# Designing a minibinder for a Spirochaetota CARDB domain-containing protein

The target is a CARDB domain-containing protein from Spirochaetota.

Target sequence: MNARCNPRHPRRTFTLLFTLALALSGALAATSCSDPADWYPEGSASIVSTYETASSDKQCIITVAISNTGKSKIWRSTVSIVVRTNVREYNATIASETGMLPGGTVYASASIPYIDGTETLVPTGAGAATGSPARVTSEFYE

Starting binder: DENVRTFRFYYRNRNDGDRRGYARVRVDPNPDNEEEQLEEARRQLFDRLRERYGYDDFFHFFFFFFYDDFYDDFFFFFFFFR

This is the structural model for those sequences.
């Protein structure tokens, strides 16, 4: 067979995967009338505080509020954060194993030790209108 | 924020009792290449799943469908690795 390494256009790839998914989900056509939250967990996370410690071993402490916005219990939550200093970006993952019933909220924190003790937080991302040095990049709820 | 693309994934983890999950992935806009935006979101999704479940063998089936907030449409896809 040909030794090709050319990925197809995303629309073509989606069309192929979509067609295959459509064939597999033909029996599921009736479920397309329902809110996915009826069968899948859903949540949201927001950063509620970000601060630097005053110690010589500087680190950034980030706290998030994680809420169950769905209709089923959440057993695990994972939130990925980007924090920017005047030198670099840091990535952090905040996890919670605290169960949440619908409408529930939990708080979880992470700390990021700075590589260089002279670093200071700066706003991140194009949407940093509030001047927040941290933003949520991904969220997982199970 | 208004330029950030948000992708929502609904998935089942066949390695963990068919456990159902929901993910929201935010990527920076790239108006020149929408392909790259979805690939970045997919990469972040898999990186987190791999980290969470100790992905040694991702050849087990994940059935994903996602909702692209920009198009307000549901799309079905799944990953099938050797």
């Amino acid at each position: 067979m040909n030794a090709r390494c050319n990925p197809r256009h995303p629309r073509r790839t989606f069309t192929l995967l979509f067609t295959l998914a459509l064939a597999l989900s033909g029996a599921l056509a009736a479920t397309s009338c329902s809110d996915p939250a009826d069968w899948y967990p859903e949540g949201s996370a927001s950063i509620v505080s970000t601060y630097e410690t005053a110690s010589s071993d500087k680190q950034c402490i980030i706290t998030v509020a994680i809420s169950n916005t769905g209709k089923s219990k959440i057993w695990r939550s994972t939130v990925s954060i980007v924090v920017r200093t005047n030198v670099r970006e840091y990535n952090a993952t905040i996890a919670s194993e605290t169960g949440m019933l619908p409408g529930g909220t939990v708080y979880a924190s992470a700390s990021i030790p700075y590589i260089d003790g002279t670093e200071t937080l700066v706003p991140t991302g194009a949407g940093a209108a509030t001047g927040s040095p941290a933003r949520v990049t991904s969220e997982f709820y199970e | 924020d208004e330029n950030v693309r948000t992708f929502r994934f609904y998935y089942r983890n066949r390695n963990d009792g068919d456990r159902r999950g929901y993910a929201r992935v935010r990527v920076d806009p790239n108006p020149d290449n929408e392909e790259e935006q979805l690939e970045e979101a997919r990469r972040q999704l898999f990186d987190r799943l791999r980290e969470r479940y100790g992905y040694d063998d991702f050849f087990h089936f994940f059935f994903f469908f996602f909702y692209d907030d920009f198009y307000d449409d549901f799309f079905f896809f799944f990953f099938f690795f050797r």

All structures here are computed, and each effect on binding is a prediction drawn from how a model rates the interface, not a measurement.

## The binder's helix and second strand

The first candidate combines Y11F, R48S and R52D, and it ranks lower than the starting design. Without its hydroxyl, binder residue 11 still meets target F140 but no longer hydrogen-bonds to target E142. In the helix, S48 stays against F140, while D52 replaces a like-charge encounter with target R76 by a backbone hydrogen bond and gives up a salt bridge to target E97. The lost polar contacts may outweigh that relief, though no single change can be blamed. The starting design remains the current lead.

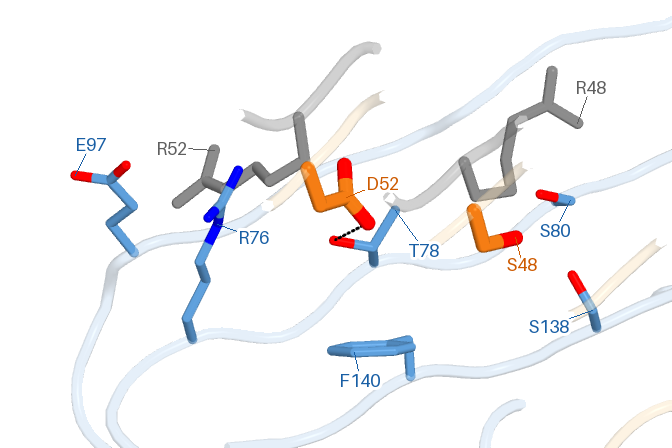
R52D and R48S near target R76, T78, E97 and F140, with old side chains in gray, new ones in orange and target residues in blue. In every panel, a dashed line is a polar contact in that particular model; the text goes by what most predictions agree on, which may be fewer bonds.

V25I, in the second strand, is predicted to bind better. Valine only grazes target T137 and S138, and isoleucine extends that light contact to F140. The binder also settles a little differently, with its R19 leaving target R76 and its R48 gaining a hydrogen bond to target T93. One extra carbon probably fills space beside the aromatic ring while keeping a branched side chain suited to a strand. This becomes the current lead.

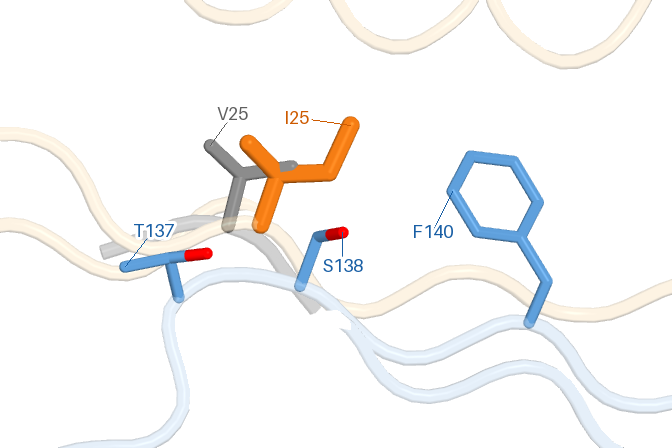
V25I beside target T137, S138 and F140.

The helix changes E35Q, L38I and L45I together prove inferior by the score. Binder positions 35 and 38 have no lasting contact with the target in either form. L45, however, rests on target F140, and its isomer isoleucine does not. That loss may contribute, as may the return of binder R19 to the similarly charged target R76.

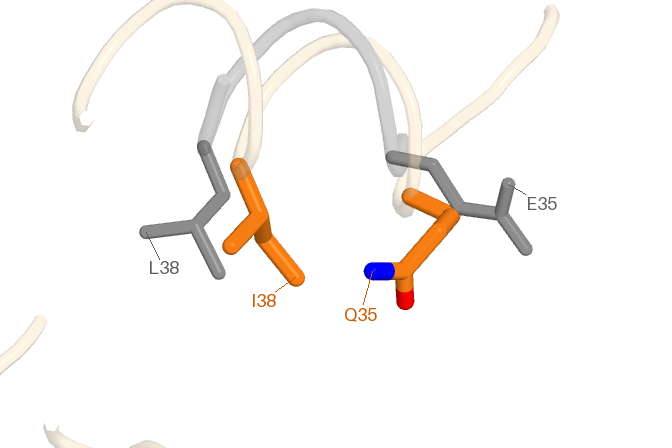
E35Q and L38I, with the old binder overlaid on the new pose and no target residue near enough to draw.

## The first strand and the loops

R14F is predicted to be harmless, with no gain either. Neither side chain holds on to the target from this loop. Binder R48 swaps hydrogen bonds with target S80 and T93 for one with T78, apparently at no net cost. Like other ties, this candidate is set aside.

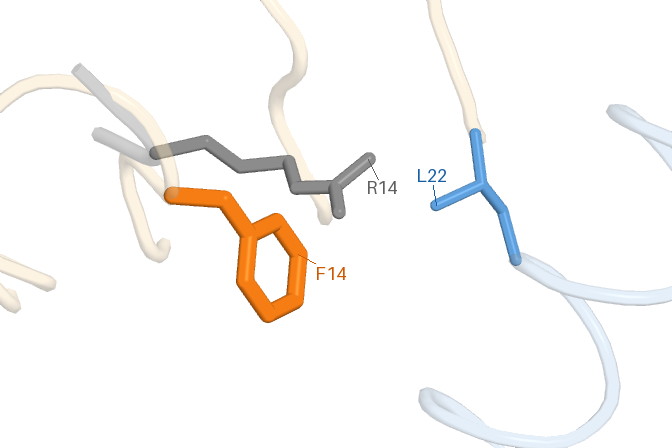
R14F near target L22, with the old binder overlaid on the new pose.

With E2P, the ranking stays about level. The glutamate only brushes target A126, so proline removes a contact that seems to count for little.

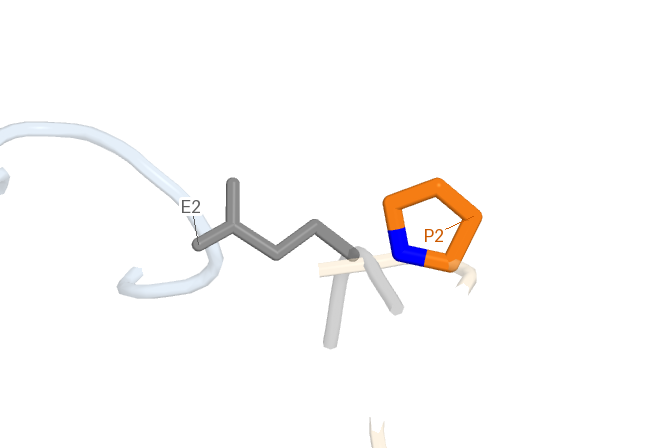
E2P in an overlay of the old binder on the new pose, with no target residue in drawing range.

R12T also scores about the same as the current lead. The long arginine lightly touches target Y40, whereas the short threonine hydrogen-bonds to it. Binder R48 meanwhile loses its bond to target T93, and the new hydrogen bond brings no overall advantage.

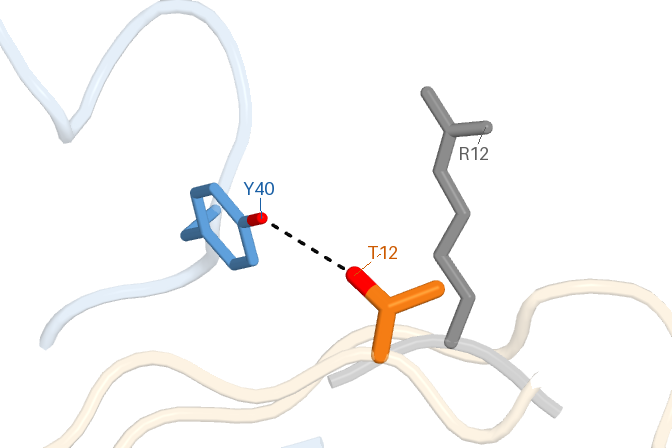
R12T next to target Y40.

A candidate carrying Y11H, F64Y and F76Y is predicted to bind worse. Binder Y11 both lies against target E142 and hydrogen-bonds to it, but the shorter histidine hardly reaches it. Residue 64 leaves target Y40, residue 76 leaves target G26, and binder Y10 loses its hold on target P36, Y40 and E42. The cause cannot be isolated, but both replacements of Y11 so far break the E142 bond and appear in lower-ranked candidates.

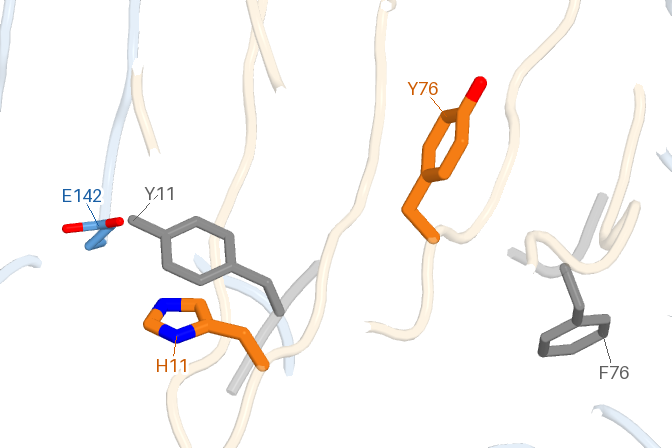
Y11H and F76Y with target E142, the old binder overlaid on the new pose.

E34R, D73E and F76S leave predicted binding essentially unchanged. Binder residue 34 stays clear of the target, and residue 73 loses only a faint touch on target R8. Serine at 76 exchanges the ring's contact with target G26 for glancing ones with A21, L22 and S25, which suggests that this ring is dispensable.

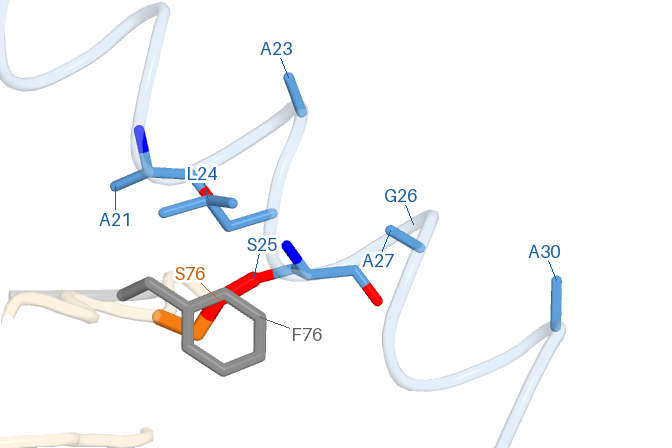
F76S near target A21, S25, G26 and their neighbors.

## The faces toward target F140 and Y40

The combination of E2Y, A23E and F65R ranks lower. The binder adopts a different pose, in which residue 23 has left target F140 and only skims Y40, residue 65 has left target P36, and residue 2 has left target A126. Since E2P loses that last contact harmlessly, the two new charges are likelier causes. Glutamate in particular is a poor match for the nonpolar ring that alanine lay against.

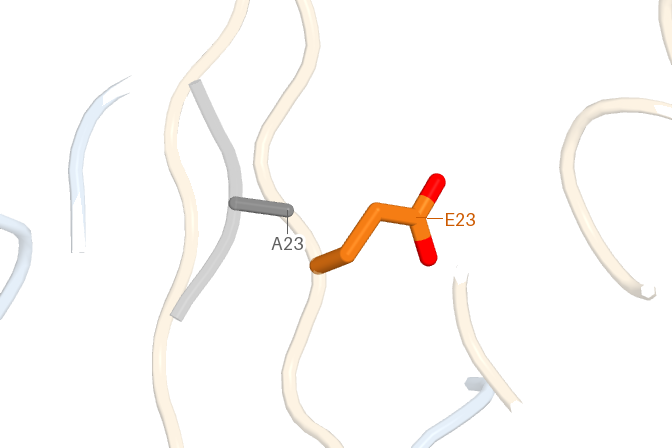
A23E, with the old binder overlaid on the new pose and no target residue close enough to show.

R20A makes no appreciable difference to the ranking. Binder R20 hydrogen-bonds to the backbone of target W39 and lies along W39 and Y40, and alanine keeps only the Y40 contact. Binder R12 takes over the backbone bond and binder F65 meets Y40, so neighbors appear able to compensate.

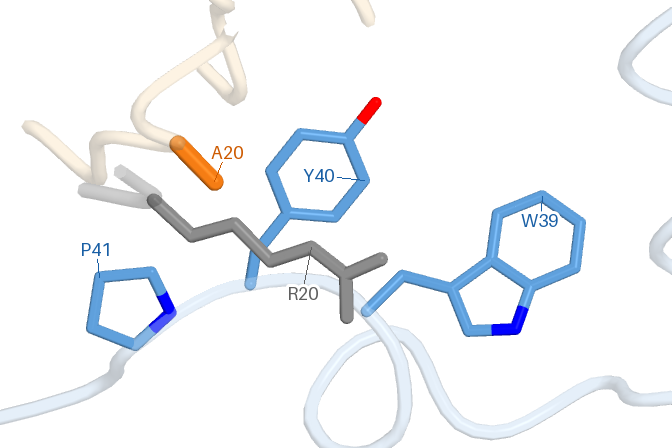
R20A beside target W39, Y40 and P41.

## The helix and the loops around the third strand

Together, R48L, L49F and Y53M are predicted to be very harmful. Binder R48 touches target T78 and F140 and hydrogen-bonds to S80 and T93, while leucine retains only F140. F49 loses leucine's slight contact with target E142, and M53 loses tyrosine's contact and hydrogen bond with it. Binder Y11, Y22 and R26 shed contacts too. A plausible reading is that three purely nonpolar side chains fit badly where F140 is ringed by hydroxyl and carboxylate groups.

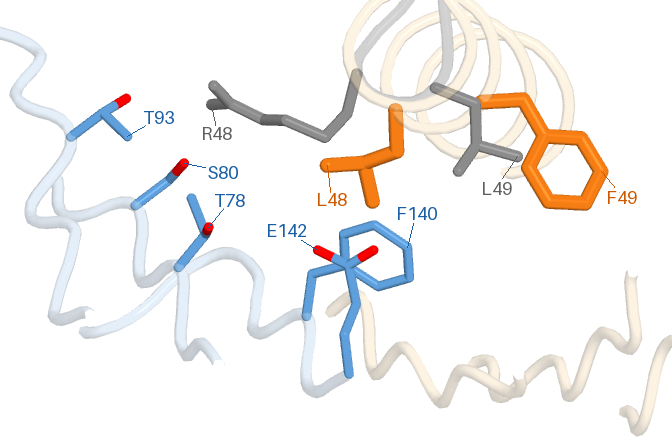
R48L and L49F near target T78, S80, T93, F140 and E142.

R48H, F70D and F79N give a candidate that is superior by the score. Histidine keeps the contacts with target T78 and F140 and hydrogen-bonds to E142, as binder Y53 gives up its own bond there. D70 just reaches target R8, and N79 touches nothing. Binder I25 now sits more firmly on F140, and binder N3 meets target A126. Histidine offers both a flat ring and a hydrogen-bond donor, which suits this mixed surface, though the loop changes may share the credit. This is the new current lead.

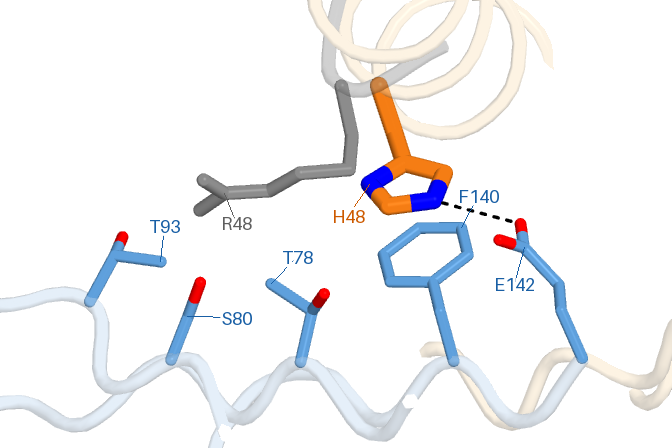
R48H among target T78, S80, T93, F140 and E142.

Adding L49I, F66V and F75D ranks higher again. None of the new side chains makes a lasting target contact: residue 49 loses its light touch on target E142, and residue 66 leaves target P36. The contacts do not explain the gain, which might come from the binder's own packing or its small repositioning. All three changes carry forward in the current lead.

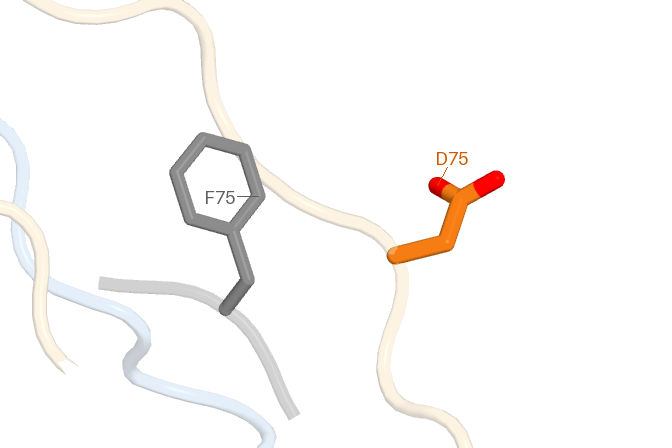
F75D, with the old binder overlaid on the new pose and no target residue nearby to draw.

D73Y is predicted to be neutral. Neither residue engages the target consistently, so the added ring finds no partner. Binder L45 slips off target F140 without penalty, a caution against blaming that contact alone for the result with L45I.

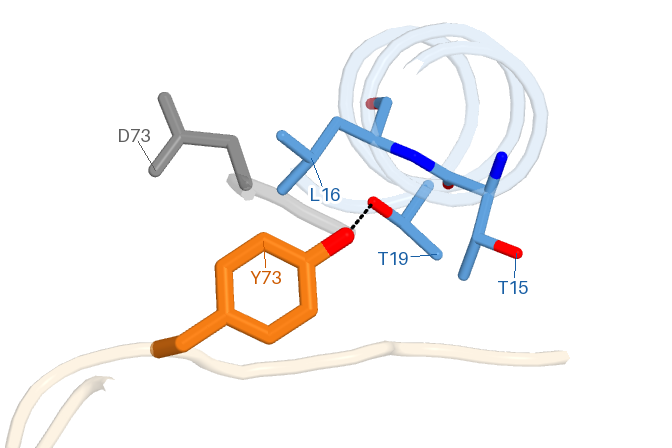
D73Y near target T15, L16 and T19, with the old binder overlaid on the new pose.

## The strand pairing and the surroundings of target F140

With Y22K, L45M and Y67R, the binder is predicted to bind far worse. Binder Y22 lies against target E42 and Y141 and pairs with the backbone of Y141. Lysine keeps the backbone bond, reaches target Y40 and forms a salt bridge with E42, but loses the side-chain contact with Y141. M45 touches target T78 as well as F140, and residue 67 stays out of contact. The binder takes up another pose altogether, perhaps because a flexible lysine positions the strand less well than an aromatic ring, although the changes are not tested separately.

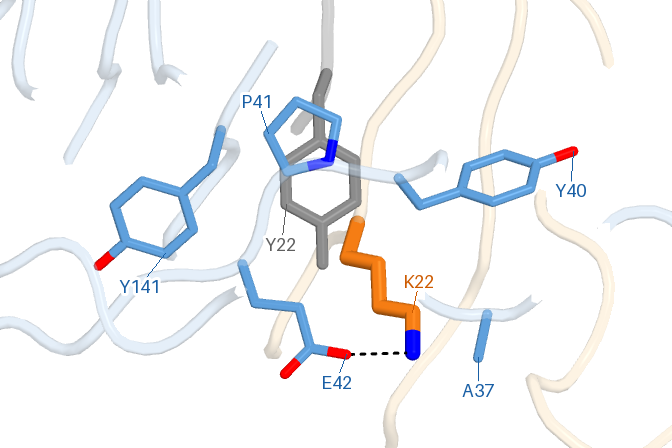
Y22K near target Y40, E42 and Y141, with the old binder overlaid on the new pose.

N3P, A23V and D68F make an inferior candidate by the score. Proline drops the contact with target A126, and F68 cannot form the salt bridge that aspartate makes with target R11. V23 still touches target F140, but binder L45 no longer does. Both larger residues tried at 23 occur in lower-ranked candidates, hinting at limited room, though the lost salt bridge could also account for this result.

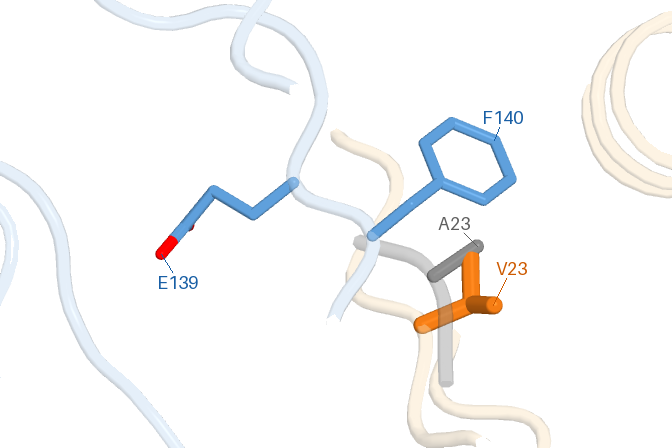
A23V beside target E139 and F140.

Q44Y, H48S and F63L rank far lower than the current lead. Y44 turns a marginal approach to target S138 and F140 into firm contact and hydrogen-bonds to S138, while residue 63 remains away from the target. Serine at 48 keeps F140 but loses target T78 and the hydrogen bond to E142, and binder I25 comes off F140. Serine may be too short to bridge this patch, or the bulky tyrosine may displace its neighbors.

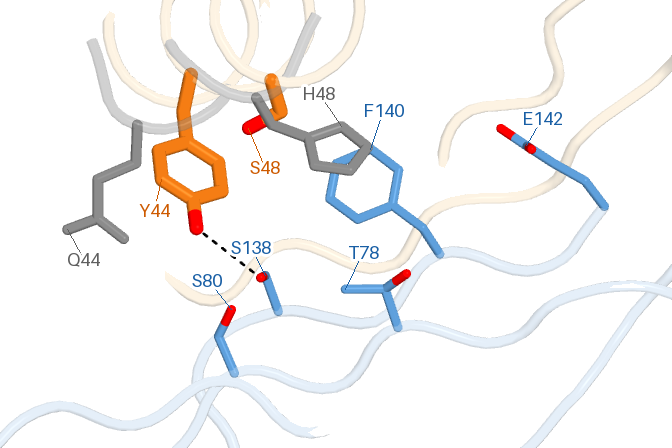
Q44Y and H48S near target T78, S138, F140 and E142.

## The design and its interface

The best design overall carries V25I, R48H, L49I, F66V, F70D, F75D and F79N. It ranks far higher than the starting design, and its interface is predicted with confidence.

Final binder: DENVRTFRFYYRNRNDGDRRGYARIRVDPNPDNEEEQLEEARRQLFDHIRERYGYDDFFHFFFFFVYDDDYDDFDFFFNFFR

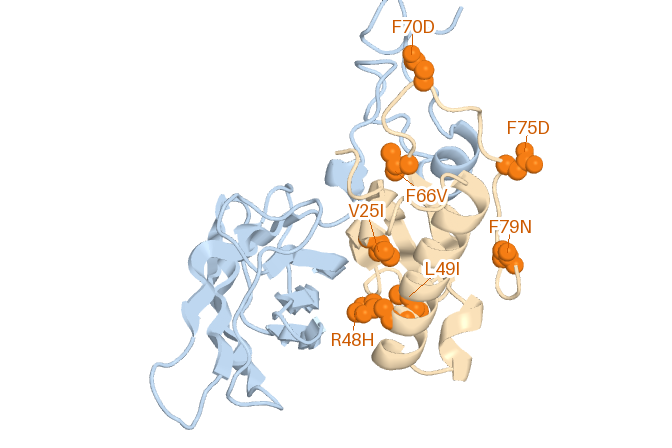
The whole final complex, with the target in pale blue, the binder in pale orange and the side chains that differ from the start as orange spheres.

The predictions favor a binder strand paired with the target's C-terminal strand: binder Y22, R24 and R26 form backbone hydrogen bonds with target Y141, E139 and T137. Both arginines also make salt bridges with E139, although neither was varied. Beside them, binder Y10 lies against target P36, Y40 and E42.

Around target F140, the favored arrangement is a small A23, nonpolar I25 and L45, and a histidine at 48 that spans target T78, F140 and E142. Of these, only isoleucine at 25 is shown to help on its own. Target E142 appears to prefer polar partners, supplied by binder Y11, H48 and R52, and the acidic binder D68 complements target R11.

Binder positions 12, 14, 20 and 73 tolerate the changes tried. Evidence from combined changes argues against replacing the tyrosines at 11 and 22, enlarging or charging residue 23, putting serine or leucine at 48, or stripping polar groups from the helix where it faces target E142.